# A nanobody against a GIY-YIG domain protein

The surface this nanobody covers is mostly one face of a helix, where charged and hydrophobic side chains lie together, plus a neighbouring strand and loop. The target is a GIY-YIG domain-containing protein from an Acidobacteriota bacterium. All structures and binding changes here are computed, not measured.

Target sequence: MLNSTSETNETRLWTVYLIECQDGTYYCGVCLLERLELRIAEHNSGKGARYTSARYPVKLITSTKGLNKQQAYRLEYRVKKMRRDKKIACLKNYRT

Starting nanobody: QVQLVESGGRLVQTGGSLRLSCAASGDDISRYTMGWFRQAPGKEREFVAAIMGRGGRPYYADSVAGRFTISRDNAKNTVALQMNSLKPEDTAIYYCAAMRRTSPNLFQLYWGQGTQVTVSS

Folding the sequences together gives this model.
């Protein structure tokens, strides 16, 4: 019997974001869209992620509009594997 | 420019309660995600609670969920943290933060100077 879980997965509440770290490298993450500002502040406190903890301050480059949860996680995996020069365009062009 | 001033930190006994307040000036906080972070001696600053912009939902660190309540009063330009069932591990300087993305390349983040909370055993 399907439940409210499918409603949660269909809700477009998620974003995939790309930040530039202080060393010029990129970090790609996913979070709830409404939490994006908080997530960036966490990265800039030094406790956002292992990768960024030694590389703050960070700058938000771009983020997607709202996606459902499965779309967001699939996109994040793809972006992490892409060449650096393709990441921004991928996020900007995805279902916006 | 947003300035944030925290108040209400003091010494309390284990099991006690405190209410922290953060007064903002310089801009209307209704458009900001407002948050509380804390830093205990010898530790990194950690997230405690946040309340999203207009109409937003609160979020809590697991360590405080069920004990702390964040609220905002946009008319008074303030945010509060009600802290109940306090434990010695809640001892820290508590910082108010205001966060907003205004454009693809502009992220605003402001911190207050902090208020000391000490929970004695």
């Amino acid at each position: 019997m399907l439940n409210s879980t499918s409603e949660t997965n269909e809700t477009r509440l998620w974003t995939v974001y790309l930040i530039e770290c202080q060393d010029g490298t990129y970090y790609c993450g996913v979070c709830l869209l409404e939490r994006l500002e908080l997530r960036i502040a966490e990265h800039n406190s030094g406790k956002g992620a292992r990768y960024t903890s030694a590389r703050y301050p960070v700058k938000l480059i771009t983020s997607t509009k709202g996606l459902n949860k499965q779309q967001a996680y699939r996109l994040e995996y793809r972006v992490k594997k892409m060449r650096r020069d393709k990441k921004i365009a991928c996020l900007k062009n995805y279902r916006t | 420019q947003v300035q944030l001033v925290e108040s209400g930190g003091r010494l309390v006994q284990t099991g006690g309660s405190l209410r922290l307040s953060c007064a903002a000036s310089g801009d209307d906080i209704s458009r900001y995600t407002m948050g509380w972070f804390r830093q205990a001696p010898g530790k990194e600053r950690e997230f405690v609670a946040a309340i999203m912009g207009r109409g937003g939902r609160p979020y809590y660190a697991d360590s405080v969920a069920g004990r702390f309540t964040i609220s905002r009063d946009n008319a008074k330009n303030t945010v509060a943290l009600q802290m109940n069932s306090l434990k010695p591990e809640d001892t820290a300087i508590y910082y108010c933060a205001a966060m907003r993305r205004t454009s693809p390349n502009l992220f605003q983040l402001y911190w207050g100077q902090g208020t000391q909370v000490t929970v004695s055993s």

Numbering is sequential along each chain, with no antibody scheme. Target residues are labelled as such; all others are the binder's. Each mutant is built on and compared with the incumbent, the best design so far.

## N105L+F107M

What happens to predicted affinity when N105L+F107M is introduced into CDR3?

Result: Predicted affinity falls, and the starting design stays. N105 only grazes target L60 and I61, while F107 rests against target E37 and I40. The mutant has no reliable pose to inspect. Flexible methionine may replace the flat ring poorly, but either mutation could be responsible.

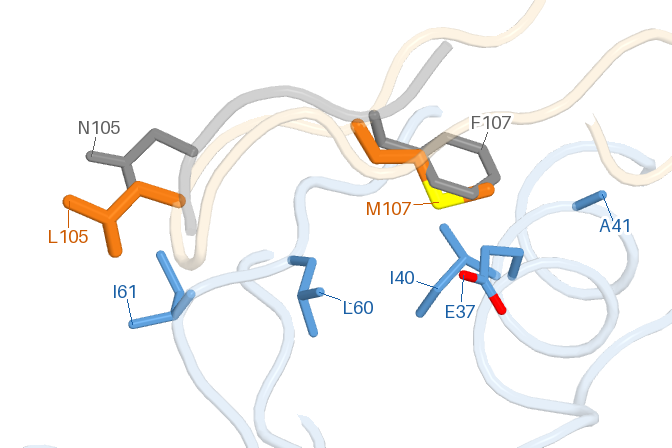
N105L+F107M near target E37, I40, L60 and I61, with old side chains gray, new ones orange and target residues blue. Here and below, any dashes link polar atoms that lie close in one sampled model; some don't hold up in repeat predictions, and the text doesn't count them.

## R101V+N105T

Is R101V+N105T, also in CDR3, harmful or helpful?

Result: Helpful, the prediction says, and this becomes the incumbent. V101 gives up arginine's hydrogen bond to target S63, keeps touching target E37 and L60, and adds packing on target L36 and a backbone hydrogen bond to target E37. T105 settles against target I61, and P104 forms a backbone-to-backbone hydrogen bond with target S63. Compact, branched side chains plausibly seat the loop better on this hydrophobic patch.

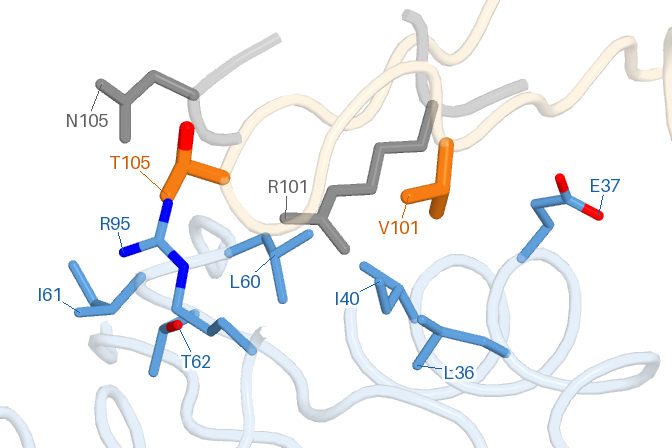
R101V+N105T beside target L36, E37, L60 and I61.

## T33I+P104L

Relative to the incumbent, is T33I+P104L a tighter or a looser binder?

Result: Much looser, as modelled, so it is dropped. T33 in CDR1 hydrogen-bonds to target E37; P104 in CDR3 bonds to target S63 and leans on target R95. No dependable pose emerges for the mutant. Isoleucine lacks the hydroxyl and leucine lacks proline's rigidity, and either loss might matter.

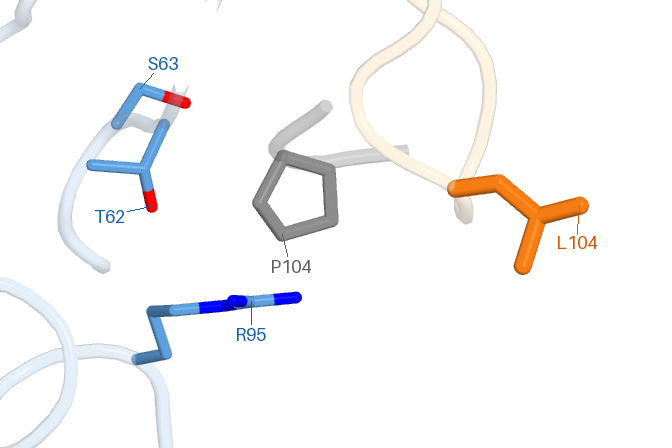
P104L laid onto the earlier design's pose, near target T62, S63 and R95.

## Y59R+L109W

Should I expect Y59R+L109W to leave binding intact, or change it?

Result: Expect a large change for the worse; the incumbent stands. Y59 in CDR2 hydrogen-bonds to target E34 and lies against target R35, while L109 in CDR3 touches target A41 and N44. The mutant's placement is uncertain. Arginine could be repelled by target R35, or tryptophan could crowd the helix.

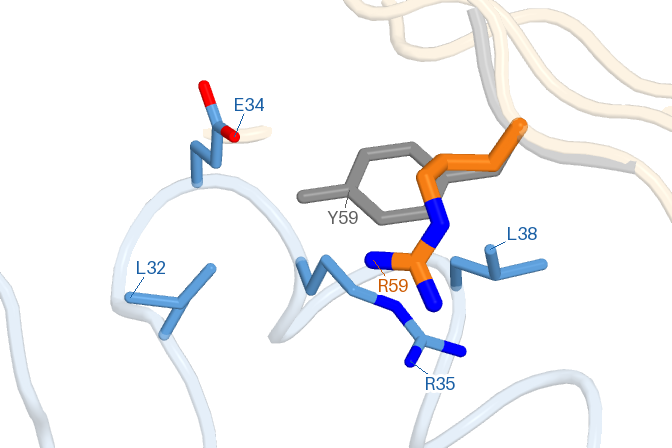
Y59R laid onto the earlier design's pose, near target E34, R35 and L38.

## M52I+G55N

How does predicted affinity respond to M52I+G55N in CDR2?

Result: Predicted affinity rises, and both mutations are kept. In the incumbent, M52 merely brushes target E34 and G55 makes no lasting contact. Now I52 packs against that glutamate, N55 hydrogen-bonds to it, and R57 also packs there. The pair seems to suit both parts of a glutamate: nonpolar carbon for its stem and a donor for its tip.

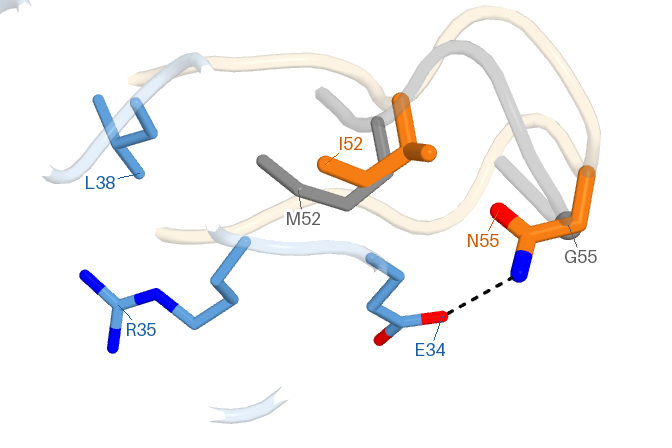
M52I+G55N near target E34, R35 and L38.

## G53R+T105P

Does G53R+T105P harm or help?

Result: It is predicted to help, giving a new incumbent. Where G53 in CDR2 had no stable contact, R53 forms a salt bridge with target E37. In CDR3, P105 packs along target L60, I61 and T62, which T105 by now only skims. Framework E44 gains a hydrogen bond to target Y56. Charge pairing and closer packing apparently outweigh the loss of P104's backbone pairing with target S63.

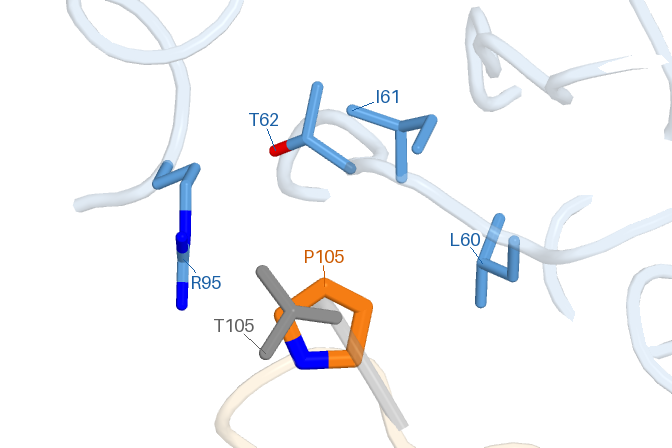
T105P beside target L60, I61 and T62.

## A50P+P104L

Is A50P+P104L tighter or looser than the incumbent?

Result: Far looser in the prediction, and it is discarded. Position 50 in CDR2 touches target L38 before and after, and neither P104 nor L104 holds a contact in this background. T33 loses target E37, but the mutated residues' own contacts do not explain the drop. A change in loop shape is possible.

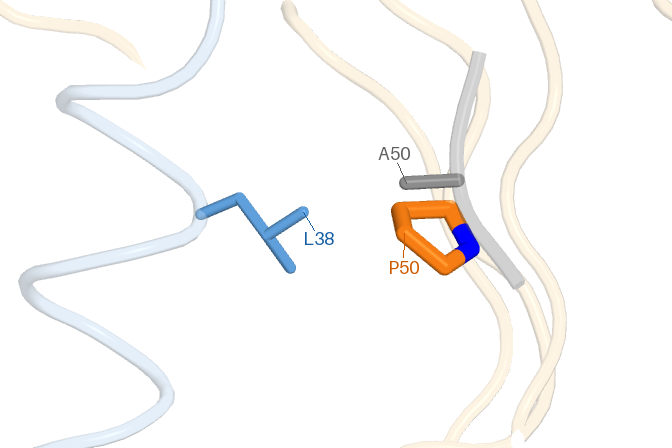
A50P beside target L38.

## T33K+N55F

Should I expect T33K+N55F to preserve binding or alter it?

Result: Expect it to alter binding for the worse, so neither mutation is kept. K33 replaces threonine's hydrogen bond to target E37 with a salt bridge, but R53 switches from that glutamate to target E34, and V101 loses its backbone bond. F55 cannot make asparagine's hydrogen bond to target E34. The added charge seems to displace existing interactions.

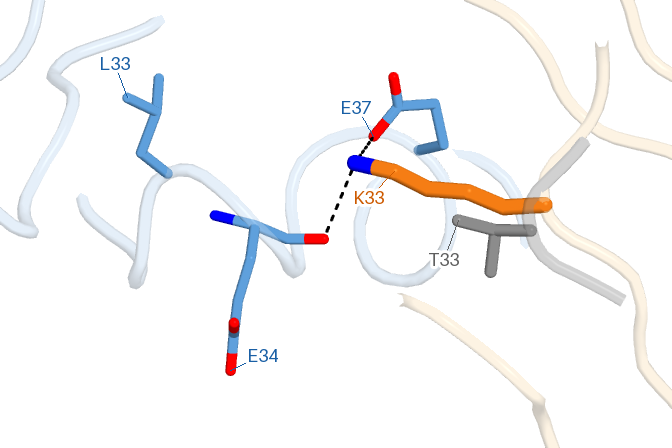
T33K near target E34 and E37.

## A50P+L109A

What does A50P+L109A do to predicted affinity?

Result: Predicted affinity holds about steady, and the incumbent stays. P50 still touches target L38, and position 109 has no regular partner as leucine or alanine. T33 loses target E37 again, while framework E46 gains a salt bridge with target K47. Since A50P is tolerated here, P104L becomes the likelier culprit in their earlier pairing.

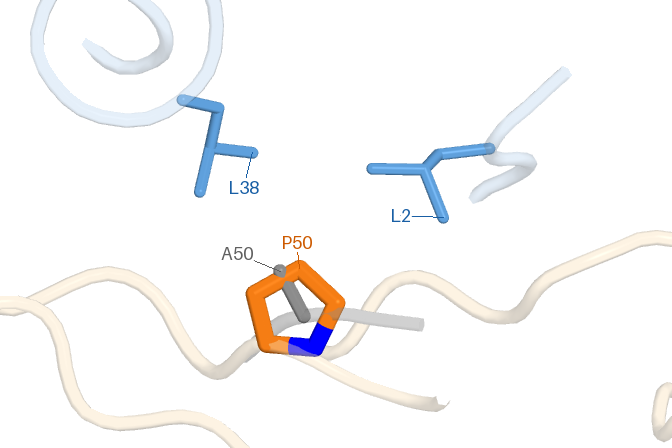
A50P near target L2 and L38.

## A50P+P105T

Is A50P+P105T harmful or helpful?

Result: Very harmful, by the prediction, and it is set aside. P50 keeps its contact with target L38, but T105 only skims the strand at target L60, I61 and T62, where proline sat snugly. That looser fit may contribute, although threonine served in earlier incumbents and its combination with P50 could matter.

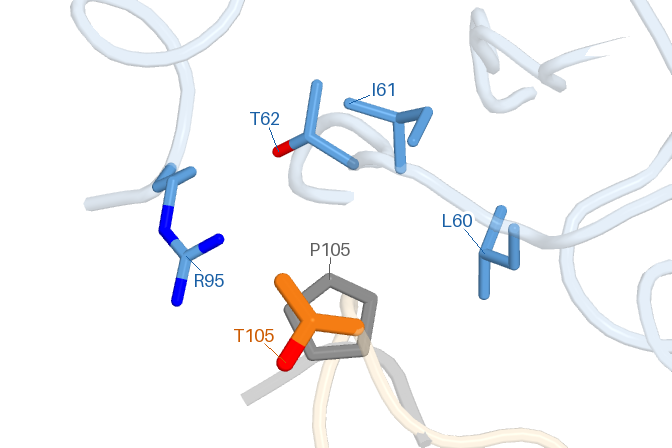
P105T beside target L60, I61, T62 and R95.

## P58L+V101L

Does P58L+V101L bind more tightly or more loosely than the incumbent?

Result: Neither; predicted affinity roughly matches, and nothing is carried forward. Position 58 in CDR2 stays out of contact. L101 retains the backbone bond to target E37 and reaches target L36, while P104 takes over from P105 against target L60 and T62. A slightly larger hydrophobic residue appears to fit at 101.

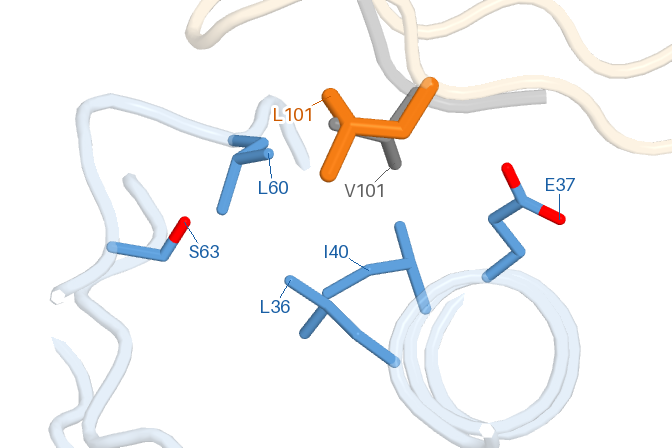
V101L beside target L36, E37 and L60.

## I52F+F107I

Should I expect I52F+F107I to leave binding intact, or change it?

Result: Expect it to become much worse; the incumbent remains. F52 extends from target E34 to target R35 and L38, whereas I107 keeps target E37 and I40 but loses target A41. T33 also leaves target E37. Both replacements of F107 occur in weaker mutants, suggesting that its ring matters, though bulk at 52 could also disturb the fit.

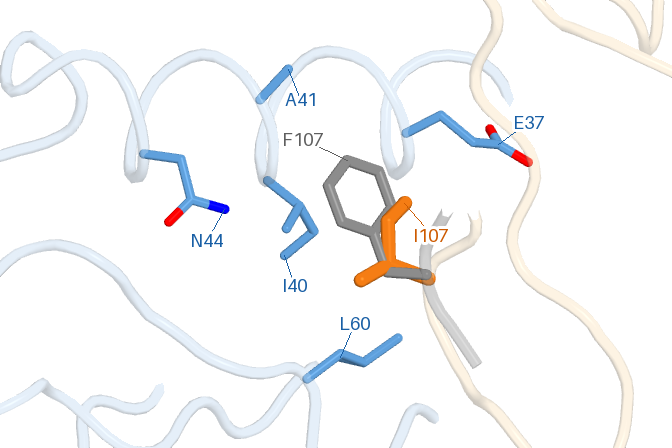
F107I near target E37, I40 and A41.

## P105L+L109F

What happens to predicted affinity with P105L+L109F?

Result: Predicted affinity falls, so the pair is rejected. L105 trades target I61 for target R95, and F109 gains a contact with target A41. Meanwhile framework F37 loses target A41 and S45, and R45 loses a backbone hydrogen bond to target S45. The larger side chains may be nudging the framework off the helix.

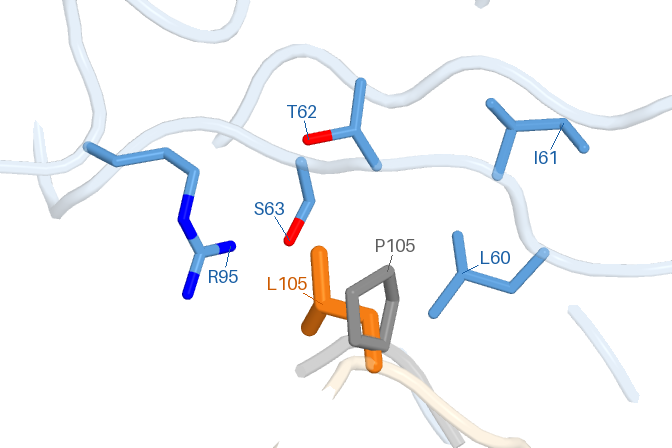
P105L near target L60, I61, T62 and R95.

## A50N+R53A

Is A50N+R53A, in CDR2, harmful or helpful?

Result: Strongly harmful, as computed, and the incumbent stands. Polar N50 hardly meets target L38, against which alanine packed, and A53 loses the salt bridge to target E37. T33 lets go of that glutamate too. Both mutations remove a good chemical match, so the blame cannot be divided.

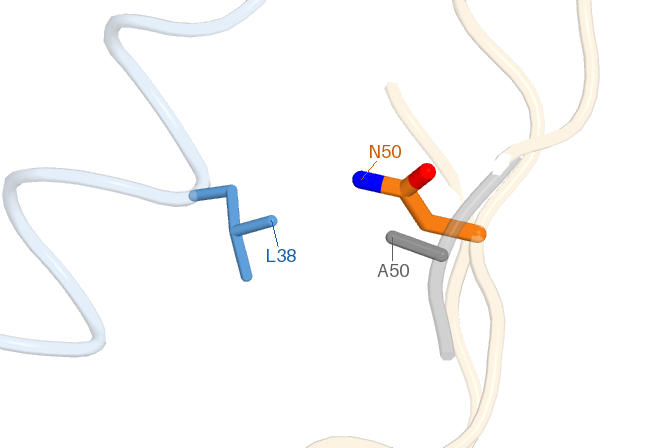
A50N beside target L38.

## V101L+P105S

Relative to the incumbent, is V101L+P105S tighter or looser?

Result: Neither; modelled affinity is about level, and the incumbent stays. L101 keeps the backbone bond to target E37 and exchanges target L60 for target L36. S105 only brushes the strand, but P104 recovers its backbone pairing with target S63. This may compensate, as it does not in A50P+P105T, so proline at 105 looks replaceable in some settings.

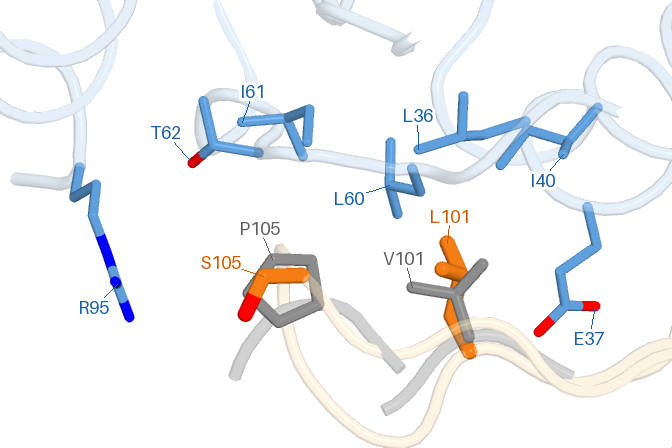
V101L+P105S near target L36, E37, L60, I61 and T62.

## I52R+V101K

Should I expect I52R+V101K to preserve binding or alter it?

Result: Expect a steep decline; neither mutation is adopted. R52 touches target E34, as isoleucine did, without forming a salt bridge. K101 keeps its backbone bond and hydrogen-bonds to target S63, but stops packing on target E37. Elsewhere N55 loses its bond to target E34, and M99 loses target L38. Unpaired charges at these packing positions are a plausible cost.

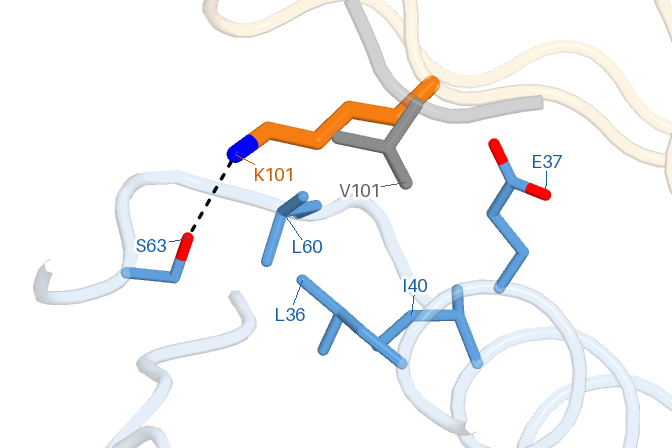
V101K near target L36, E37, L60 and S63.

## The overall best design

The best design carries M52I+G53R+G55N+R101V+N105P. Its predicted binding is far better than the starting design's, with moderate confidence in the modelled interface.

Final nanobody: QVQLVESGGRLVQTGGSLRLSCAASGDDISRYTMGWFRQAPGKEREFVAAIIRRNGRPYYADSVAGRFTISRDNAKNTVALQMNSLKPEDTAIYYCAAMRVTSPPLFQLYWGQGTQVTVSS

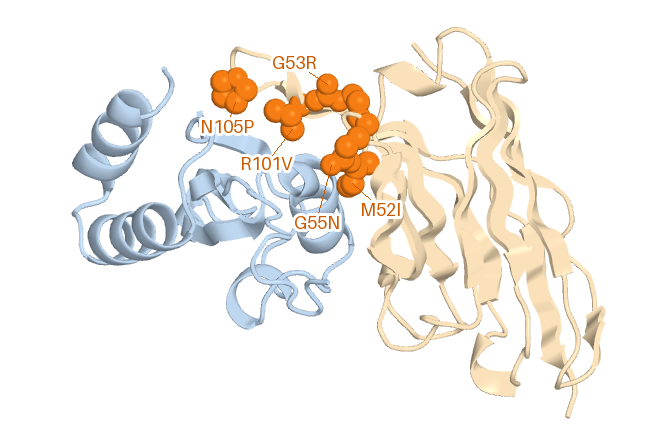
The final complex, with the target pale blue, the binder pale orange and side chains that differ from the start as orange spheres.

## What this target wants

The predictions favor surrounding the helix's glutamates with both packing and polar partners. Target E34 takes I52 against its side, hydrogen bonds from N55 and Y59, and a salt bridge from R57. Target E37 takes a salt bridge from R53 and hydrogen bonds from T33 and the backbone of 101.

Around them, the predictions favor nonpolar surfaces: F47, a small residue at 50 and M99 on target L38; valine or leucine at 101 near target L60; and aromatic F107 over target I40 and A41. The strand is served by P105, or by serine when P104 pairs with target S63.

They disfavor leucine at 104, extra bulk at 105 and 109, and positive charge at 33, 52, 59 or 101, even near a glutamate. Every mutant changes two positions, so these preferences are inferences from pairs.